# Reading an Interface: A Helical Minibinder on a Pentapeptide Repeat-Containing Protein

The target is a pentapeptide repeat-containing protein from *Nocardia panacis*; the sequence shown may be one domain of it.

Target sequence: MNLTGVALPGTDLRALCLPGARLSNADLRRADLRGAFLADADLRGANLTEANLAGAHLTNADLTGTRCDGANLREADLAGATMIATSLEATDLTDAHGAPRSLRDTVLTAAKGLSPDRIRDFYRATSEDGF

Starting binder: MSEKEKKELKLERFIKTHKDFIDLYLSLYAEAYKEGDEKYIKEVKEAIEELIEEMIESFERISKNYDKEDVEKYQKKIDKLIEKTLEKVEKIEQ

Predicted structure:
Amino acid sequence: MNLTGVALPGTDLRALCLPGARLSNADLRRADLRGAFLADADLRGANLTEANLAGAHLTNADLTGTRCDGANLREADLAGATMIATSLEATDLTDAHGAPRSLRDTVLTAAKGLSPDRIRDFYRATSEDGF
Amino acid sequence: MSEKEKKELKLERFIKTHKDFIDLYLSLYAEAYKEGDEKYIKEVKEAIEELIEEMIESFERISKNYDKEDVEKYQKKIDKLIEKTLEKVEKIEQ
């Protein structure tokens, strides 16, 4: 489904199955994406500020340049996600699982909910691309 | 962007990445200390120390590709980051 540049702030999107969706540059601020199926989605440059992504399936999603400030990613599946130049400022990552493919240039200021082992996993994902 | 500017940007990213991860551990440390879980306090403190050690070792390796002036500049930034981290740990323990 092609939703490039769509403006759906504050919208309830829980009912939508969006695997491989093209959501680049979409405005999804404060959207409700709990449990959303976003595997392989293109979210490059999307705005997810304060969106609720609890339990969302983001396996292999491309979050390059995505803004997730204040988003709820509790229990989200991040396996294989690309998070290059992503902002996770003040993002709740409690019980988020799966290893992202990359976290290069990602902002993690005031992110929360990561265990010491998860922090280590995220650190490794920032360094695999080299400094 | 020039080759020199690209190399400096990599060093700035290096510092910022490590500061971000240090701050993540410091937040956990403050919470662990507030709750009084001695085993968790030890676990998080050891993680901070491990990250500092990895930062020092990584910088030593990558600095070989930089001019002496740049190495000195960023070594000072790393030393200051370590100093501030240890001060925050000590403050939490008060």
């Amino acid at each position: 489904m092609n939703l490039t540049g769509v403006a759906l702030p504050g919208t309830d999107l829980r009912a939508l199955c969006l695997p491989g969706a093209r959501l680049s540059n979409a405005d999804l601020r404060r959207a409700d994406l709990r449990g959303a199926f976003l595997a392989d989605a293109d979210l490059r440059g999307a705005n997810l500020t304060e969106a609720n992504l609890a339990g969302a399936h983001l396996t292999n999603a491309d979050l390059t340049g995505t803004r997730c400030d204040g988003a709820n990613l509790r229990e989200a599946d991040l396996a294989g996600a690309t998070m290059i130049a992503t902002s996770l400022e003040a993002t709740d990552l409690t019980d988020a699982h799966g290893a992202p493919r990359s976290l290069r240039d990602t902002v993690l200021t005031a992110a929360k909910g990561l265990s010491p082992d998860r922090i280590r996993d995220f650190y490794r994902a920032t360094s695999e691309d080299g400094f | 962007m020039s080759e020199k500017e690209k190399k400096e940007l990599k060093l700035e990213r290096f510092i910022k990445t490590h500061k971000d991860f240090i701050d993540l551990y410091l937040s956990l440390y403050a919470e662990a200390y507030k709750e009084g879980d001695e085993k968790y306090i030890k676990e998080v403190k050891e993680a901070i120390e491990e990250l500092i050690e990895e930062m020092i070792e990584s910088f030593e390796r990558i600095s070989k590709n930089y001019d002496k002036e740049d190495v000195e500049k960023y070594q000072k930034k790393i030393d200051k980051l370590i100093e501030k981290t240890l001060e925050k740990v000590e403050k939490i323990e008060q």

Where does the binder sit? It covers target helices and loops between R104 and F131. Greasy target residues (P116, I119, F122, Y123, F131) lie beside charged ones (R104, D105, R120). The binder's helix 1 supplies most contacts: K10, F14, T17 and H18 near the target's F131, F21 and L24 around L108 and I119, Y25 and L28 by P116. Helix 2 adds Y40 and E43 at P116, E50 in a salt bridge with R120, and L51 and E54 against Y123.

Structures and outcomes alike are computed, not measured: each effect comes from comparing how favourable a structure prediction model judges two interfaces to be. Each variant is compared with the reference, the best design so far.

## 1. L28F and E54D

What happens if helix 1's L28 becomes a bulkier phenylalanine while helix 2's E54 becomes the shorter aspartate? The pair is predicted to be damaging, so the reference stays. L28 touches the target's P116 and I119; F28 keeps only P116. D54 still meets Y123. Nearby, Y25 loses a hydrogen bond to the backbone of P116, and Y40 leaves P116 as V44 arrives. Perhaps the larger ring disturbs its neighbours, though the pair doesn't isolate it.

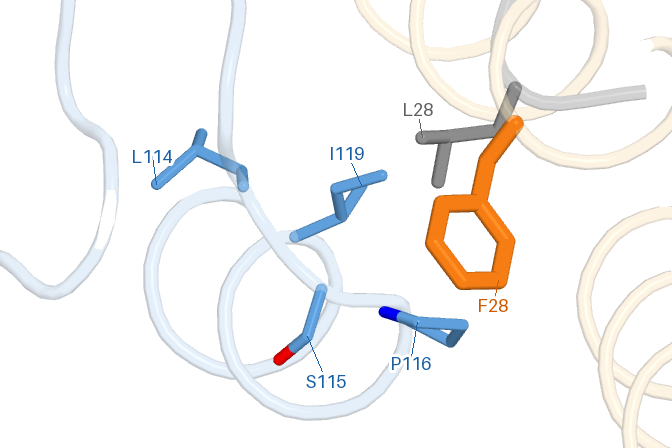
Close-up of L28F with the old side chain gray, the new one orange, and the target's L114, S115, P116 and I119 blue. Each close-up shows one of several predicted models, with close polar atoms joined by dashes; the text counts only contacts that most of the models share.

## 2. L24P, Y25V, L28A and E50Q

Can helix 1 take proline at L24, valine at Y25 and alanine at L28, with helix 2's E50 made neutral as glutamine? This variant underperforms the reference in silico and isn't carried forward. P24 swaps the target's I119 for L114, V25 keeps I119 but loses P116, and A28 touches only L114. Q50 replaces a salt bridge to R120 with a hydrogen bond. D23 gains a hydrogen bond to the backbone of A110, without rescuing the whole. One likely contributor is proline, which generally fits poorly inside a helix.

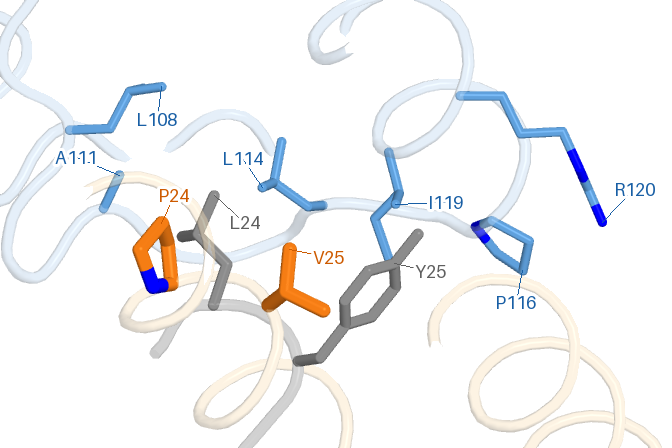
Close-up of L24P and Y25V with the target's L108, A111, L114, P116, I119 and R120.

## 3. G36K and D67S

Do loop residues away from the interface matter? Here G36 becomes lysine and D67 becomes serine. The variant is predicted to be tolerated, scoring much like the reference, which stays in place. Neither position has a steady target contact before or after, so a small effect is unsurprising.

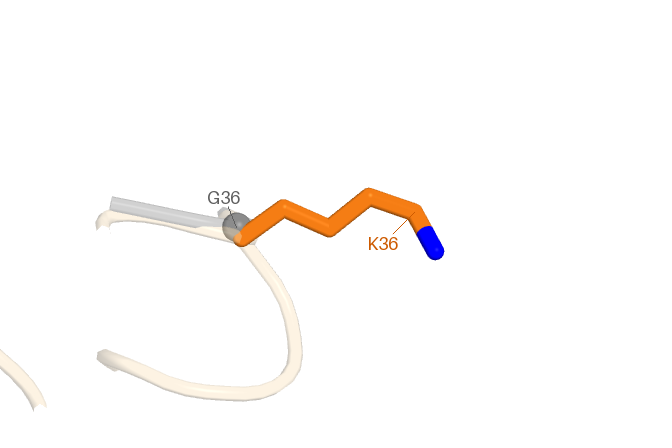
Close-up of G36K, with no target residue close enough to be drawn.

## 4. K10I, F14S, T17D and Y40S

How much change can the contacts around F131 absorb? On helix 1, K10 becomes isoleucine, F14 serine and T17 aspartate; on helix 2, Y40 becomes serine. The combination is predicted to be severely damaging, and the reference stands. In the reference, the three helix 1 residues touch the target's F131, T17 also meets T126, and Y40 covers P116. For the variant, the model finds no placement it trusts, so new contacts can't be read. A plausible reason is that small or charged side chains replace greasy surface, but four mutations together leave the blame shared.

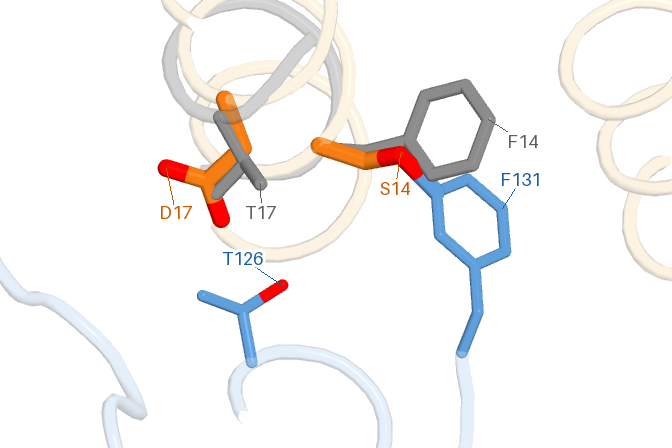
Close-up of T17D and F14S with the target's T126 and F131.

## 5. K10V and F14M

Suppose both replacements at F131 are hydrophobic: valine for K10 and methionine for F14. Is that enough? No: the pair is predicted to be damaging, and the reference is unchanged. Both new side chains still touch the target's F131, so the contact list alone doesn't explain the loss. Methionine is greasy but has no aromatic ring, which may make it a poorer partner for F131.

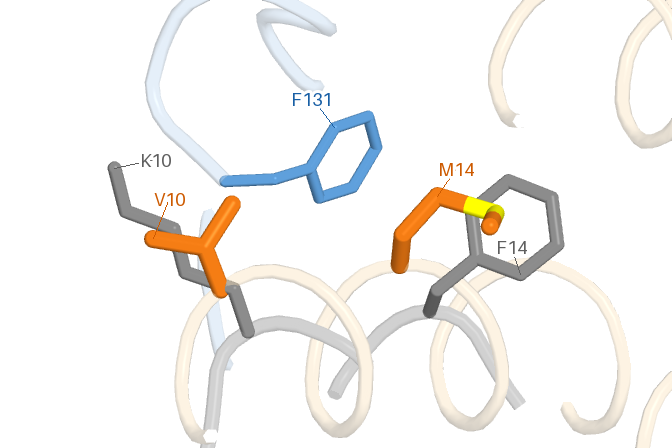
Close-up of F14M and K10V with the target's F131.

## 6. E54K, S58A, K80E and E90K

What if charges are flipped at E54 on helix 2 and at K80 and E90 on helix 3, while S58 on helix 2 becomes alanine? The four mutations are predicted to be tolerated together, with no clear change, so the reference remains. K54 keeps the contact with the target's Y123. S58 only grazes Y123, whereas A58 settles against F131. The helix 3 positions have no steady target contact in either design. Lysine's long carbon chain may let it lie on Y123 much as glutamate does.

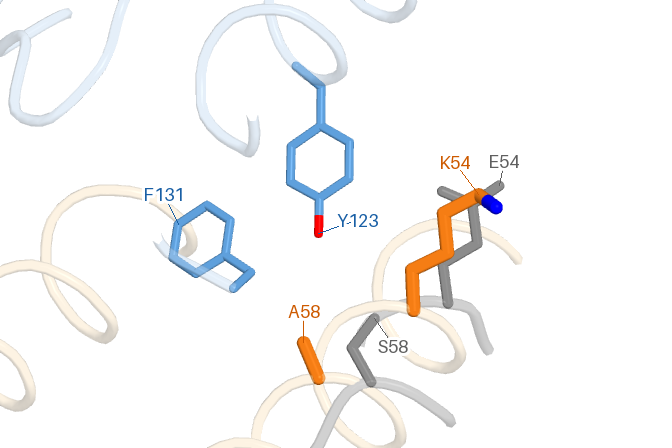
Close-up of E54K and S58A with the target's Y123 and F131.

## 7. H18F, L24I, Y25F and L51Y

Could more aromatic surface help? Helix 1 takes phenylalanine at H18 and Y25 and isoleucine at L24; helix 2 takes tyrosine at L51. This variant falls far behind the reference in silico and is dropped. H18 normally hydrogen-bonds to the target's Y123 and touches F131, while Y25 bonds to the backbone of P116. The variant's own pose is too uncertain to interpret. Phenylalanine can't replace the side-chain hydrogen bond of H18, which may contribute to the loss.

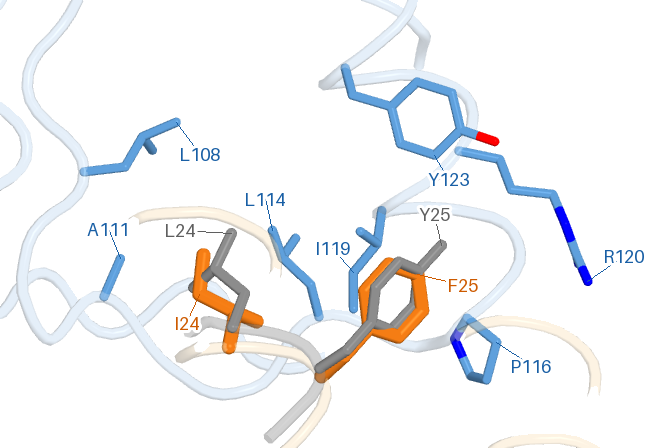
Close-up of L24I and Y25F with the target's L108, A111, L114, P116, I119, R120 and Y123.

## 8. F14Y and L24F

What does extra size do at two greasy helix 1 positions, with F14 as tyrosine and L24 as phenylalanine? The pair underperforms the reference, which is kept. Y14 stays on the target's F131. F24 retains L108, A111 and I119 and even adds L114, while L28 gains S115. More contacts, then, don't guarantee a better prediction. Both new side chains are larger, and crowding is one possible cause.

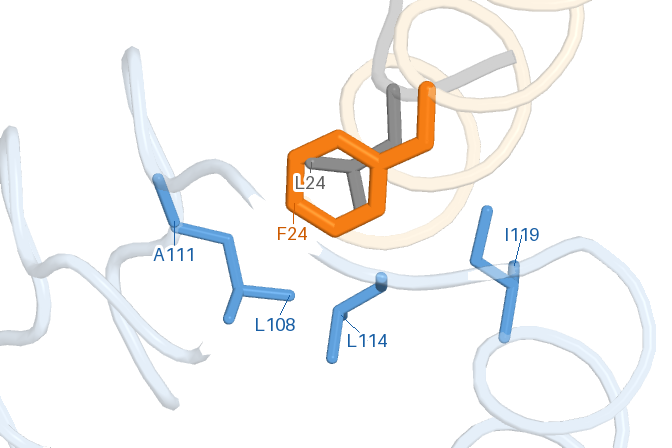
Close-up of L24F with the target's L108, A111, L114 and I119.

## 9. D20Q and S58A

Helix 1's D20 lies near the target loop from T106 to T109 but makes only slight contact. What if it becomes glutamine, with S58 on helix 2 again becoming alanine? The pair is predicted to be advantageous and becomes the new reference. Q20 now hydrogen-bonds to the backbone of T106 and L108, while A58 has no steady contact here. The longer, uncharged side chain probably suits this loop better, although the pair doesn't prove that D20Q deserves the credit.

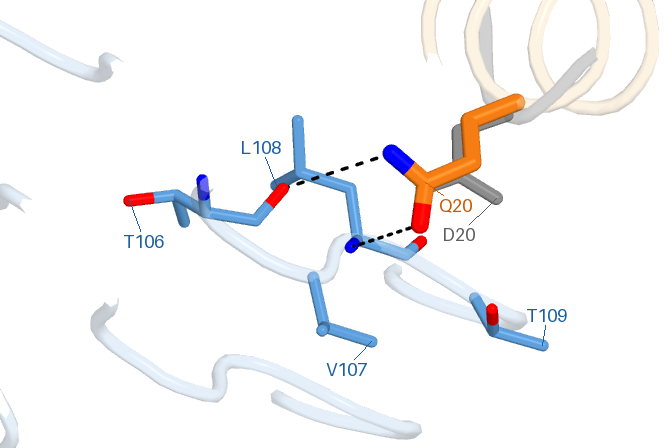
Close-up of D20Q with the target's T106, V107, L108 and T109.

## 10. R13L, L24Y, Y25W and E50D

With Q20 and A58 in place, can the binder's charged anchors change too? R13 becomes leucine, L24 tyrosine and Y25 tryptophan on helix 1, and E50 becomes aspartate on helix 2. The result is predicted to be strongly damaging, so the reference holds. L13 still touches the target's D105 but loses the salt bridge, and D50 loses R120 altogether. Y24 gives up L108 and I119, W25 keeps its packing but not its hydrogen bonds, and Q20 loses its bond at T106. Losing two opposite-charge pairings is a likely contributor.

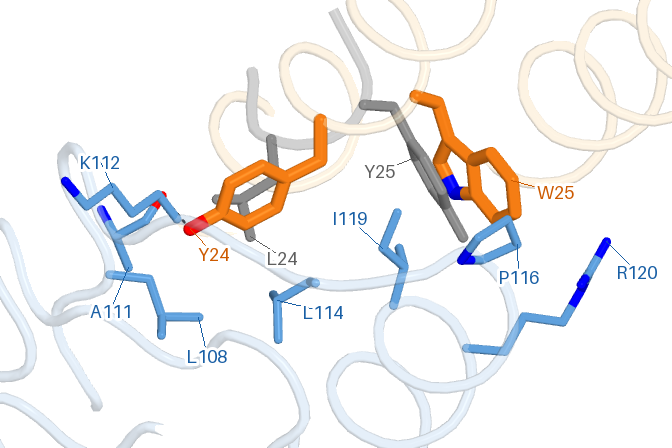
Close-up of L24Y and Y25W with the target's L108, A111, K112, L114, P116, I119 and R120.

## 11. F21M and L51Y

F21 on helix 1 touches five target residues. Will methionine do the same job, alongside tyrosine at helix 2's L51? The variant is predicted to be far worse than the reference and goes no further. M21 keeps I119 and Y123 but loses L108, F122 and T126; Y51 still meets Y123. H18 also loses its hydrogen bond to Y123. Methionine lacks phenylalanine's broad ring, which may explain part of the drop, but L51Y shares the suspicion.

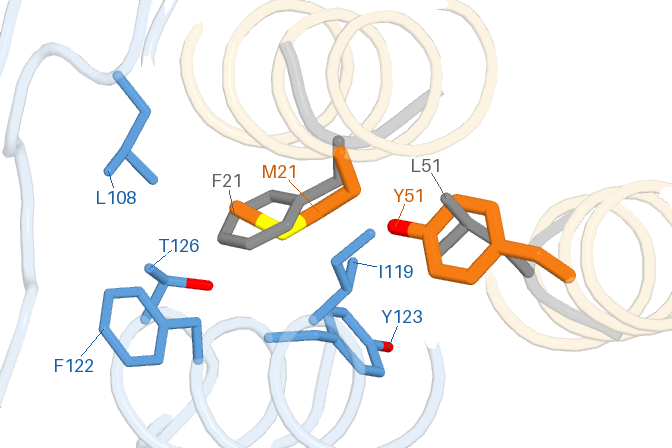
Close-up of F21M and L51Y with the target's L108, I119, F122, Y123 and T126.

## 12. Q20S and E54D

Does position 20 need glutamine's length, or will serine serve, here with E54D on helix 2? The pair is predicted to be damaging, leaving the reference as it is. S20 keeps a hydrogen bond to the target's L108 backbone and touches V107 to T109, but loses the one to T106. T17 picks up a bond there while leaving F131. D54 still meets Y123. Serine's shorter reach may matter, though E54D came along.

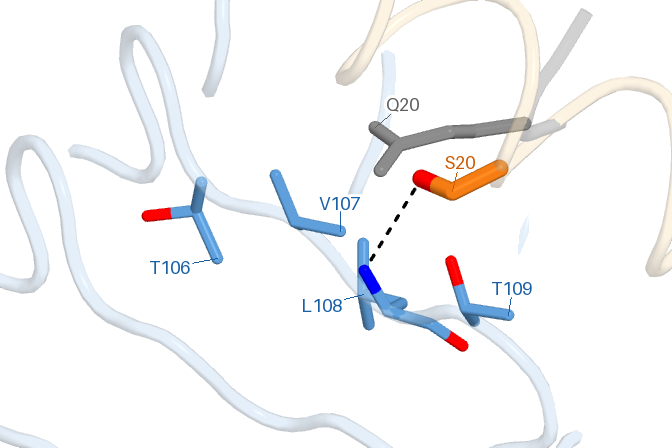
Close-up of Q20S with the target's T106, V107, L108 and T109.

## 13. L28F and Y40F

If L28 becomes phenylalanine again, does a different partner, Y40F on helix 2, change the story? It doesn't: the pair underperforms in silico, and the reference survives. F28 again keeps the target's P116 and loses I119, while F40 stays on P116. The larger ring at position 28 may fit less well, but the missing hydroxyl at position 40 could also contribute.

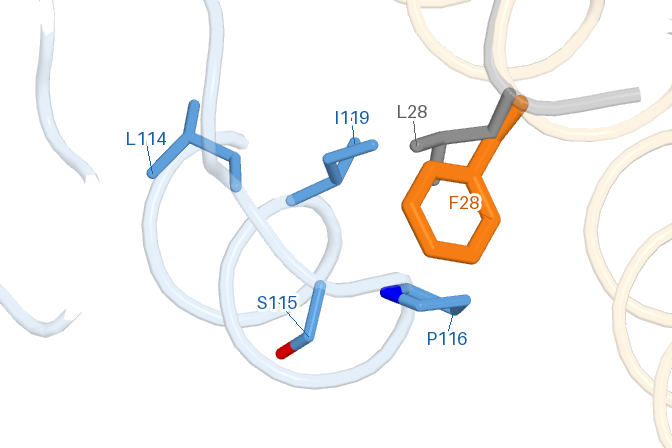
Close-up of L28F with the target's L114, S115, P116 and I119.

## 14. I22F and E54K

What about I22, a helix 1 residue with no steady target contact, changed to phenylalanine together with E54K on helix 2? This variant outperforms the reference and replaces it. F22 still has no steady contact, and K54 remains against the target's Y123. Y25 even loses its hydrogen bonds to the backbones of P116 and R120. The listed contacts therefore don't explain the gain, and neither mutation can claim it.

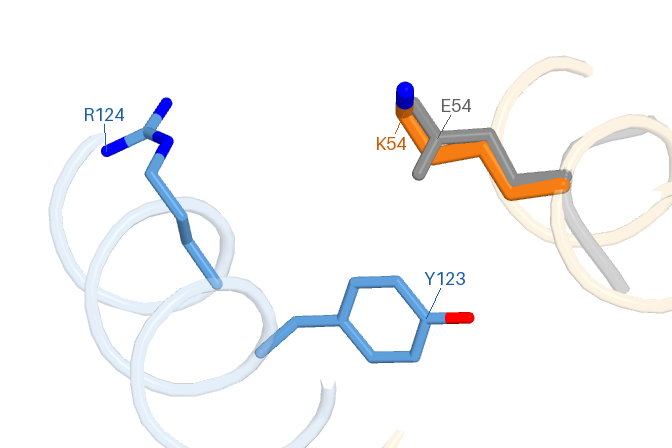
Close-up of E54K with the target's Y123 and R124.

## 15. T17W and Y25M

Can a tryptophan at T17 exploit the ground around F131, with methionine at Y25? The pair is predicted to be severely damaging, and the reference is retained. Yet W17 touches the target's L103, Y123, T126 and F131, where T17 has only F131, and M25 keeps P116 and I119. The much larger side chain may crowd the interface, but Y25M could be at fault too.

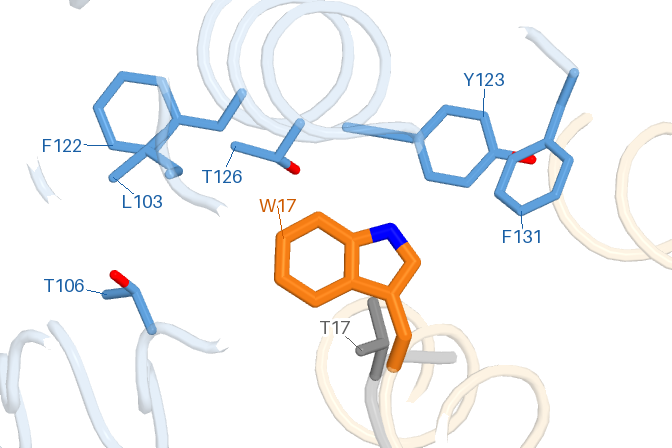
Close-up of T17W with the target's L103, T106, F122, Y123, T126 and F131.

## 16. E12D, K16R, K39E and D67S

Now, what if K16 on helix 1 becomes arginine, alongside E12D, K39E on helix 2 and D67S in a loop? The group is predicted to be advantageous and becomes the reference. R16 forms a salt bridge with the target's D105, taking over from R13, which turns to F131 and hydrogen-bonds to its backbone. The other three positions have no steady contact. Opposite charges at R16 and D105 offer a likely reason, though the mutations aren't separated.

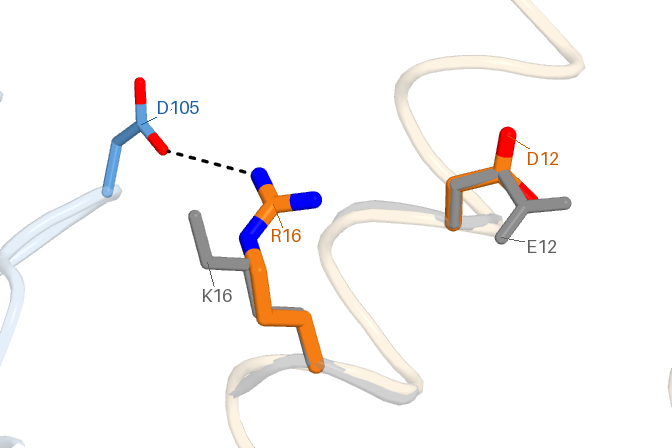
Close-up of K16R and E12D with the target's D105.

## 17. Y40L and K54L

Would plain leucines do better on helix 2, at Y40 and at the newer K54? The pair is predicted to be damaging, so the reference keeps its place. L40 still covers the target's P116 and L54 still touches Y123. R13 regains its salt bridge with D105, but both R13 and A58 leave F131. That reduced cover on F131 may be part of the cost.

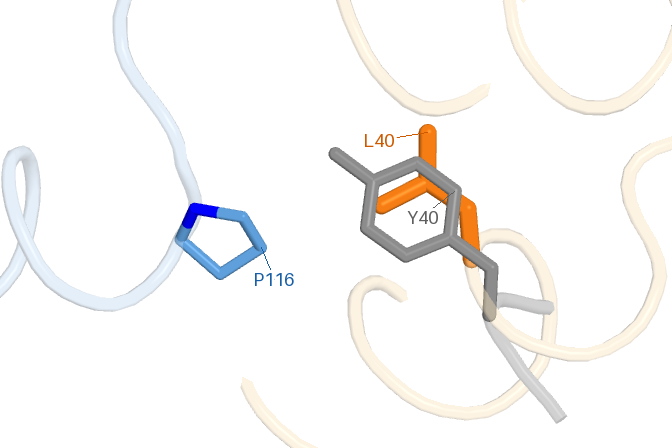
Close-up of Y40L with the target's P116.

## The final design

The best design carries E12D, K16R, D20Q, I22F, K39E, E54K, S58A and D67S, and is predicted to be far better than the start.

Final binder: MSEKEKKELKLDRFIRTHKQFFDLYLSLYAEAYKEGDEEYIKEVKEAIEELIEKMIEAFERISKNYSKEDVEKYQKKIDKLIEKTLEKVEKIEQ

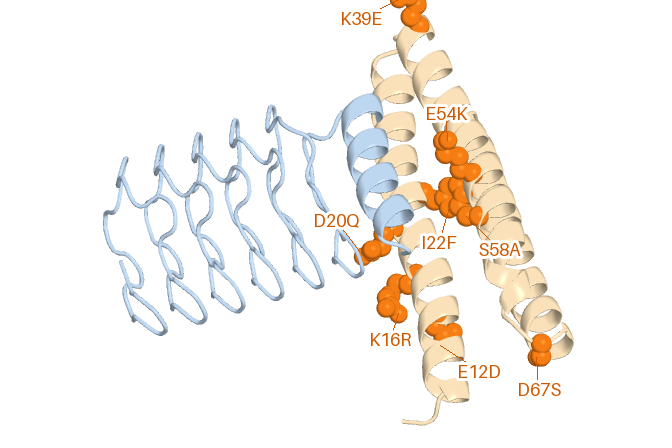
The whole final complex, with the target pale blue, the binder pale orange, and the side chains that differ from the start shown as orange spheres.

## What does this target want from a binder?

The predictions favor a greasy helix 1 face: F14 on the target's F131, F21 across L108, I119, F122 and Y123, L24 beside L108, A111 and I119, and Y25 and L28 near P116. Every substitution tried at these positions sits in a losing variant, though always in company. Similar greasiness is evidently not a safe substitute for the original shape.

Around that core, they favor matched polarity. Arginines at 13 and 16 suit the D105 and F131 region, glutamine at 20 suits the T106 to L108 backbone, H18 can bond to Y123, and E50 pairs with R120. On helix 2, Y40 and L51 are best left alone on present evidence. Position 54 accepts lysine, while aspartate and leucine appear only in losing pairs.

What should be avoided? The predictions warn against proline at 24, aspartate or tryptophan at 17, and loss of the charges at 13 and 50, all with the doubt that grouped mutations bring. They also warn against counting contacts: some variants gain them and still fall behind, while I22F and E54K together improve the prediction for reasons the contacts don't reveal.